User: How can a binder grip an exposed strand edge where small hydrophobic patches lie among acidic side chains? My target is the S1 motif domain of small ribosomal subunit protein bS1 from Rhizobium meliloti.

Target: NAVVSAEVIGVNDGGIEVRLVNHEDVTAFIRRADLSRDRDEQRPERFSVGQTVDARVTNFSKKDRKIQLSIK

Starting 79-residue minibinder: MVERLKENRYGVPMVLRDRRGREYPLTVLVDRSDLERPRIFYAWKGEPGSSNRVIMRALRRNKRRVRREALREVERFLQ

Modelled complex:
Amino acid sequence: NAVVSAEVIGVNDGGIEVRLVNHEDVTAFIRRADLSRDRDEQRPERFSVGQTVDARVTNFSKKDRKIQLSIK
Amino acid sequence: MVERLKENRYGVPMVLRDRRGREYPLTVLVDRSDLERPRIFYAWKGEPGSSNRVIMRALRRNKRRVRREALREVERFLQ
Repeated sequence: NAVVSAEVIGVNDGGIEVRLVNHEDVTAFIRRADLSRDRDEQRPERFSVGQTVDARVTNFSKKDRKIQLSIK
Repeated sequence: MVERLKENRYGVPMVLRDRRGREYPLTVLVDRSDLERPRIFYAWKGEPGSSNRVIMRALRRNKRRVRREALREVERFLQ
């Protein structure tokens, strides 16, 4: 459950896409539900491209090269 | 002009209009890592807060068209 710094690189209605600051080729998608514990703050538009967020790693798959993050 | 950002990722410049006719330039990001289900993201320079809400609302109204146009532009670029 490590916390990492990530930069917002894209936004859509389902969530935000981020790039890990110290791993330039590593990106992840953070779903609306994982943007906050508060349902009213689970809106992707509250984030801007270029913004840095701290997120917790909730799942890591070396085989699939996938990482799951949460801002809760 | 479509720009290749990395191997499976393209930026498509587009302009979106709100209901008042105001124009918002943005980049539609097309991720083709899964060719059966390309993913779409949006990038724009904006201040946190109300302008992001307006842009996202306009995107929701035009989601299907924006996706179709962005994918078409990427296909054209790849020819």

Reply: It has to replace water with hydrogen bonds and close packing. This binder pairs its fourth strand with target V11 and N12, and lays its first helix against target D13 and E45. All structures and binding effects here are computed, not measured.

User: Does changing the binder's Y to W at position 42 gain or lose predicted affinity?

Reply: It loses predicted affinity. Y42, on the fourth strand, pairs backbones with target V11 and rests against N12. The variant has no reliable bound structure; perhaps the larger ring fits less well.

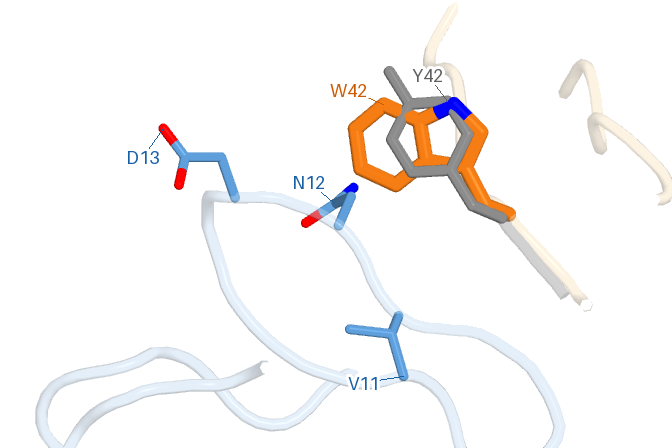
Y to W at position 42, with the old side chain gray, the new one orange, and target V11, N12 and D13 blue. In every panel, a dashed line is a polar contact in that particular model; the text follows the consensus of the predictions, so the two can differ.

User: Is F to Q at position 41 harmful or helpful?

Reply: Very harmful, the predictions say. F41 covers target G10, N12, E17 and F29. The variant cannot be placed confidently, and a flexible amide is probably a poor replacement for that broad nonpolar face.

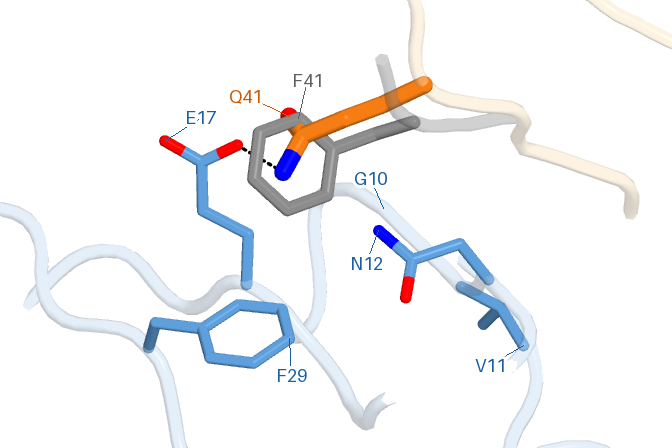
F to Q at position 41, beside target G10, N12, E17 and F29.

User: What's the verdict on M to L at position 56?

Reply: Unfavorable: much weaker predicted binding. M56 reaches from the helix to target N12 and E45. Branched leucine may lack that reach, though its placement is uncertain.

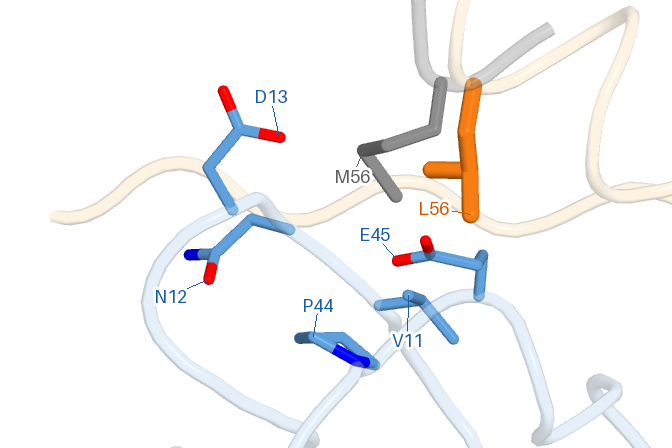
M to L at position 56, near target N12, D13 and E45.

User: Is weaker binding expected from Y to Q at position 42?

Reply: Yes, far weaker binding is expected, with no clear docking arrangement. Glutamine has the same backbone groups to offer target V11, so the loss probably involves the ring against target N12.

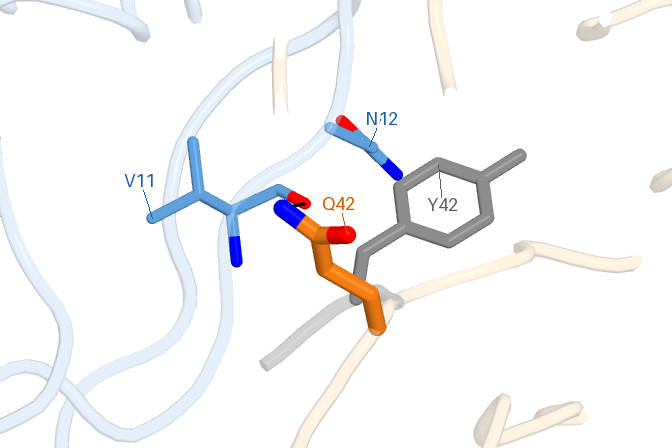
Y to Q at position 42, beside target V11 and N12.

User: Does Y to K at position 42, with G to Q at position 46, gain or lose modelled affinity?

Reply: It loses a great deal of predicted affinity. The ring against target N12 goes, along with a loop glycine that grazes target S48. The resulting complex is uncertain, and neither substitution is isolated.

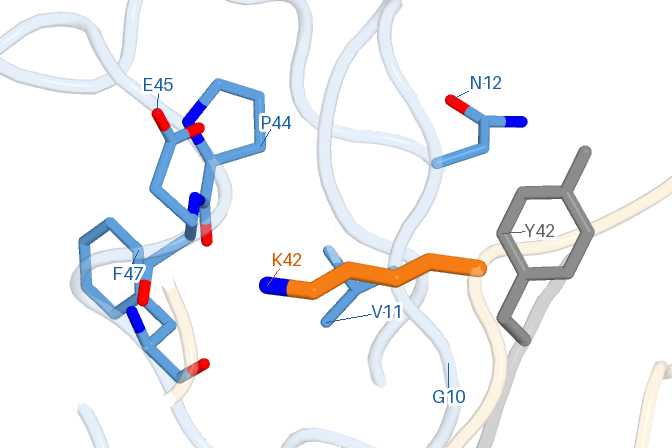
Y to K at position 42, overlaid on the earlier pose near target V11, N12 and E45.

User: Does Y to H at position 42 help or harm?

Reply: It harms predicted binding severely, leaving no dependable pose. A smaller, polar ring apparently cannot replace tyrosine against target N12.

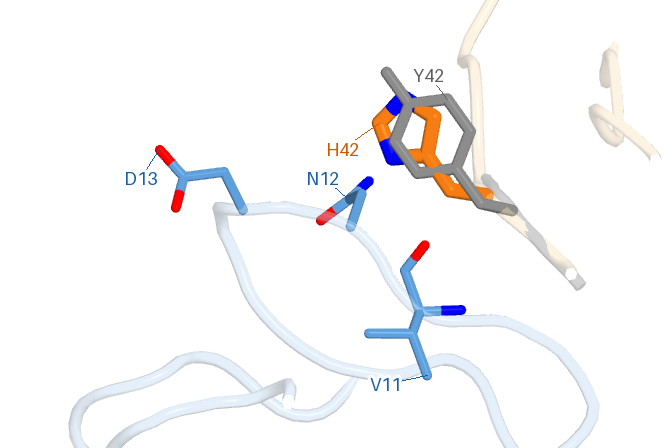
Y to H at position 42, overlaid on the earlier pose near target V11, N12 and D13.

User: What's the verdict on A to F at position 43 with E to K at position 47?

Reply: Unfavorable: weaker modelled binding. In this binder loop, A43 meets target V49 and E47 brushes target S48. Added bulk or reversed charge could be responsible, but the new contacts are unresolved.

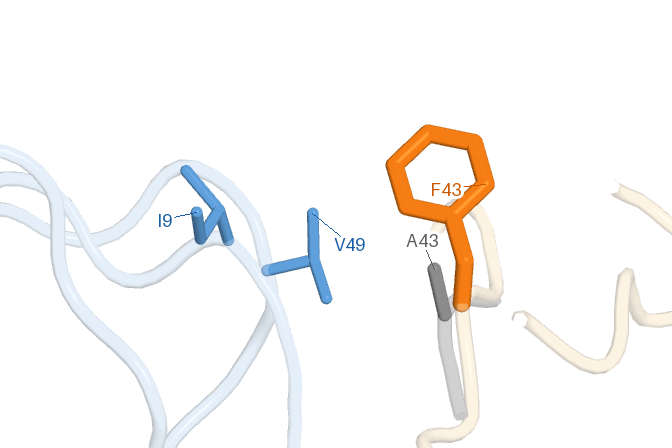
A to F at position 43, near target I9 and V49.

User: Is F to Y at position 41 with Y to A at position 42 expected to weaken binding?

Reply: Yes, much weaker binding is predicted. One ring by target N12 acquires a hydroxyl and the other disappears. No trustworthy pose shows which matters more.

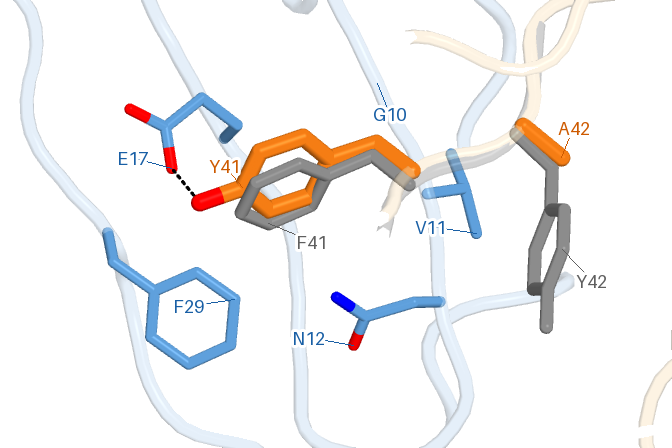
F to Y at position 41 and Y to A at position 42, near target V11, N12 and F29.

User: Does computed affinity rise or fall with L to F at position 29 and R to V at position 53?

Reply: Predicted affinity falls sharply. L29 skims target I9 and G10, while R53 leans on target E45. The variant's placement is unclear; crowding or lost charge attraction might contribute.

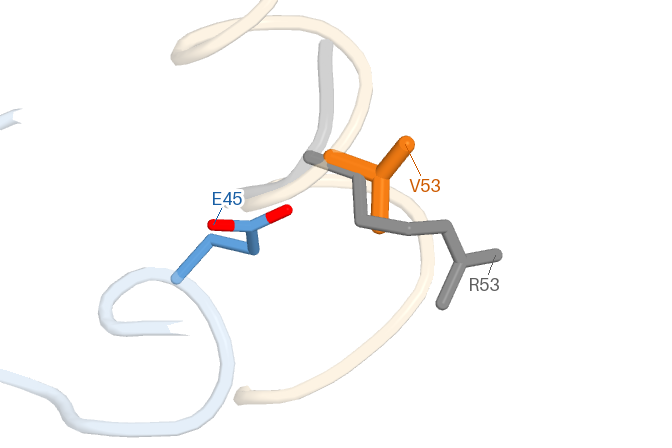
R to V at position 53, beside target E45.

User: Is F to Y at position 41 with W to R at position 44 harmful or helpful?

Reply: Harmful, as modelled. F41 lies across target G10 and F29, and W44 against target V11. Both substitutions add polarity at nonpolar contacts, a plausible cost, although no firm pose emerges.

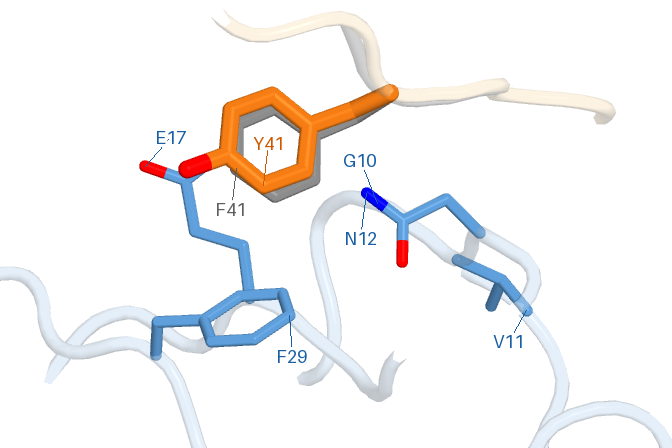
F to Y at position 41, near target G10, N12, E17 and F29.

User: How does I to H at position 40 fare?

Reply: Predicted binding is far weaker. I40 hydrogen-bonds to target N12 through its backbone, which histidine could also do. With the variant's geometry uncertain, the contacts don't explain this.

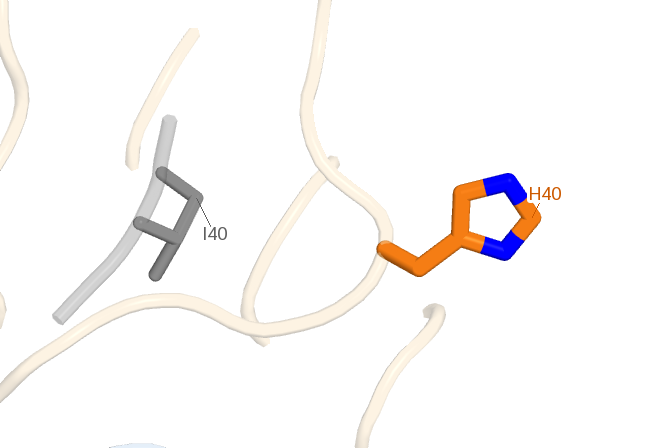
I to H at position 40, overlaid on the earlier pose with no target residue close enough to draw.

User: Is the variant with R to Y at position 9 and N to H at position 52 predicted to bind less well?

Reply: No, better binding is expected, and both substitutions carry forward. Y9 trades a salt bridge with target E17 for a hydrogen bond and packing. H52 still rests on target E45 and bonds to its backbone, but drops the bond to target S48. Elsewhere, K6 gains hydrogen bonds to target D25 and T27, and L29 settles against target I9. Neither substitution can be credited alone.

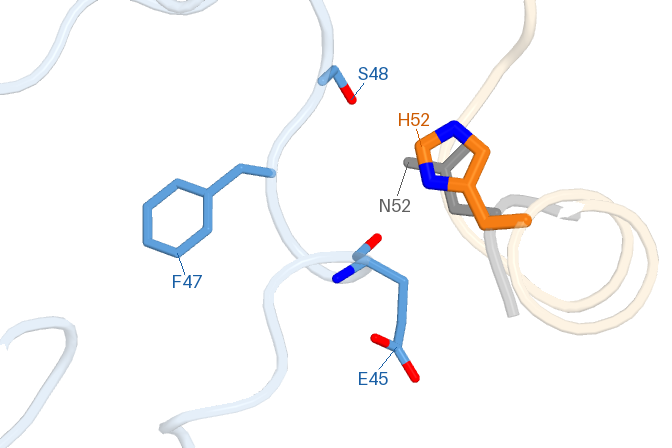
N to H at position 52, near target E45, F47 and S48.

User: From that design, does K to L at position 6 with F to H at position 41 gain or lose modelled affinity?

Reply: It loses heavily in the predictions, with no settled pose. Leucine cannot make K6's side-chain hydrogen bonds to target D25 and T27, and histidine offers target F29 a more polar ring.

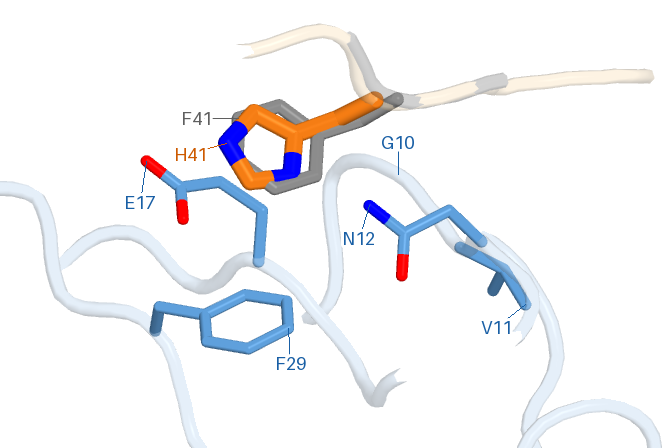
F to H at position 41, overlaid on the earlier pose near target G10, N12 and F29.

User: Does Y to E at position 42 with A to G at position 43 help or harm?

Reply: It greatly harms modelled binding. Y42 rests on target N12, while A43 now only grazes target I9 and V49. The new arrangement is uncertain, but swapping a ring for an acid near an acidic surface may hurt, as may a looser loop.

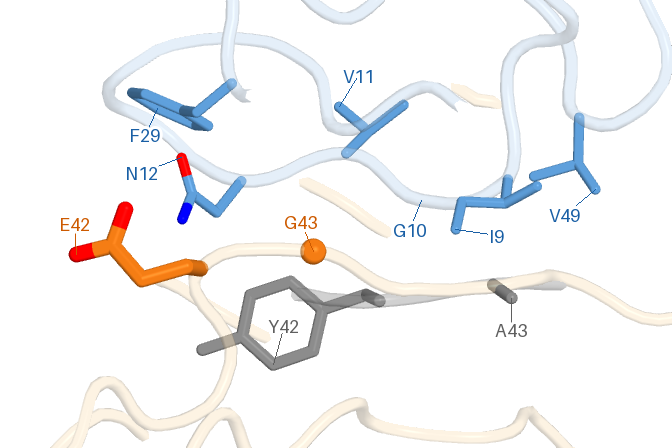
Y to E at position 42 and A to G at position 43, overlaid on the earlier pose near target V11, N12 and V49.

User: What's the verdict on K to I at position 6 with F to N at position 41?

Reply: Unfavorable: far weaker predicted binding, without reliable docking. This removes both the amine bonding to target D25 and T27 and the ring covering target G10 and F29. Either could matter.

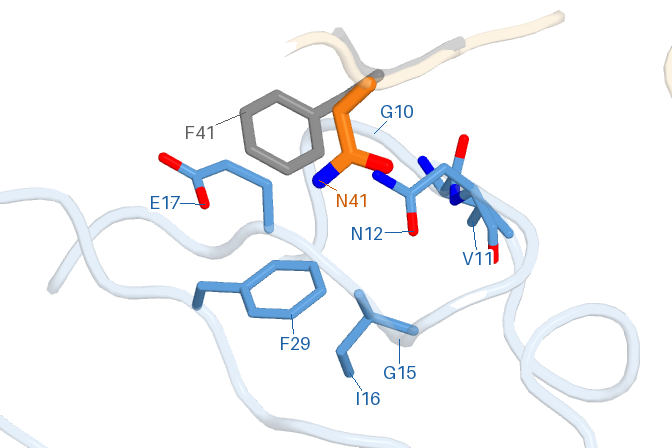
F to N at position 41, overlaid on the earlier pose near target G10, N12, E17 and F29.

User: Is weaker binding expected from G to P at position 49?

Reply: No, stronger binding is predicted, making this the best design so far. Neither residue steadily touches the target, but W44, K45 and R53 pick up packing against target V11, V49 and E45, respectively. Proline may stiffen the start of the helix and steady its neighbors.

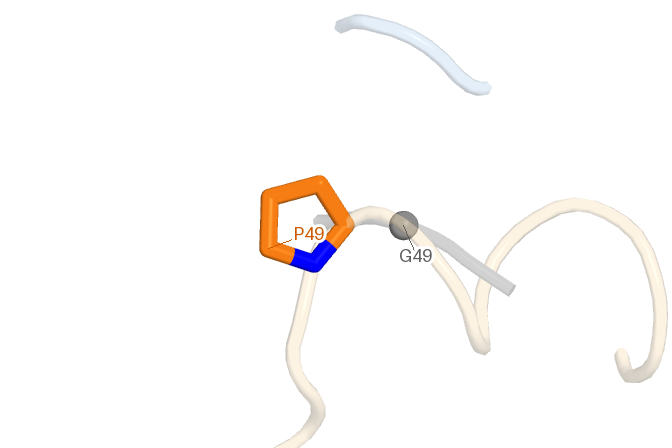
G to P at position 49, with no target residue close enough to draw.

User: Does D to N at position 31 gain or lose computed affinity?

Reply: It loses predicted affinity, so D31 stays. N31 replaces a like-charge approach to target E17 with a hydrogen bond, and K6 and Y9 gain bonds to target E24 and T27. However, K6, W44 and K45 lose their contacts with target T27, V11 and V49, which may outweigh those gains.

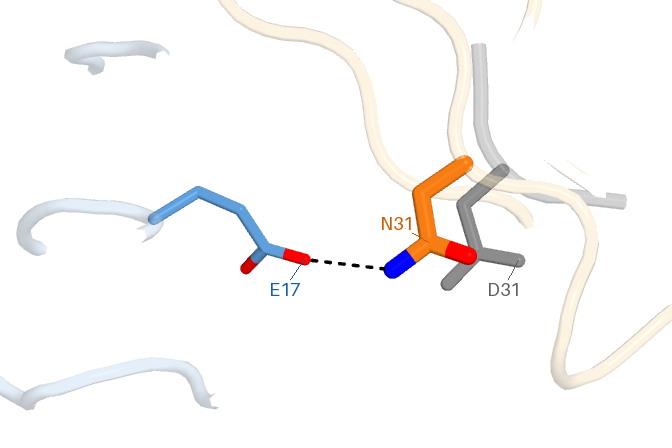
D to N at position 31, beside target E17.

User: Is W to L at position 44 with L to A at position 59 harmful or helpful?

Reply: Helpful in the predictions, and both are kept. L44 still meets target V11, adds packing against target E45 and pairs backbones with target V49. F41 reaches target V11 and H52 bonds to target F47's backbone, though K6 releases target T27. Smaller leucine may let the loop sit closer. Position 59 has no steady target contact before or after, but could contribute indirectly.

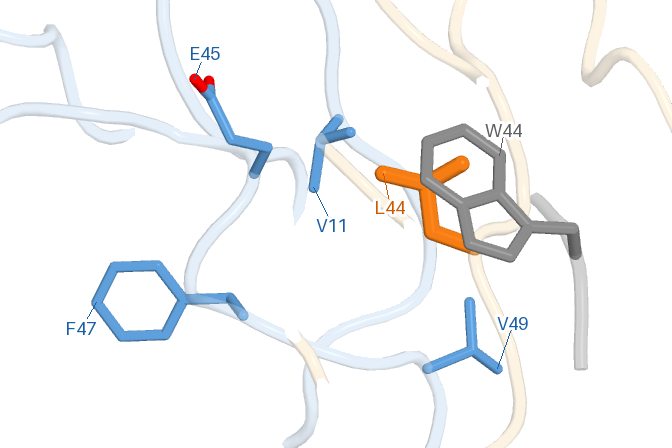
W to L at position 44, near target V11, E45, F47 and V49.

User: Which design is best overall, and what does this target want?

Reply: That variant, carrying Y9, L44, P49, H52 and A59, has a confidently modelled interface and far better predicted binding than the start.

Final sequence: MVERLKENYYGVPMVLRDRRGREYPLTVLVDRSDLERPRIFYALKGEPPSSHRVIMRAARRNKRRVRREALREVERFLQ

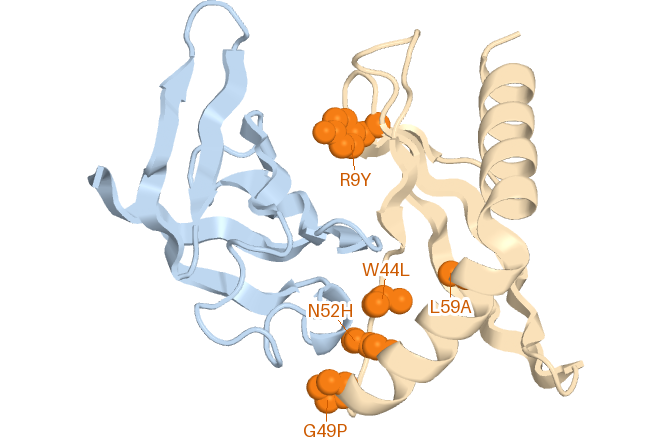
The final complex, with the target pale blue, the binder pale orange and changed side chains as orange spheres.

The predictions favor a strand whose backbone at positions 40 and 42 bonds to target N12 and V11, with isoleucine at 40, phenylalanine at 41 and tyrosine at 42. In the helix, they prefer flexible methionine at 56, against target N12, and rigid proline at 49.

Compact, hydrophobic L44 and the hydrogen-bonding rings of Y9 and H52 also appear suitable, though each arrives with a second substitution. R39 and R60 form salt bridges with target E17 and D13, but neither is varied.

The predictions disfavor polar replacements for F41, every replacement tried for Y42, histidine at 40 and leucine at 56. They also disfavor asparagine at 31, suggesting that relieving one repulsion must be weighed against the contacts lost elsewhere.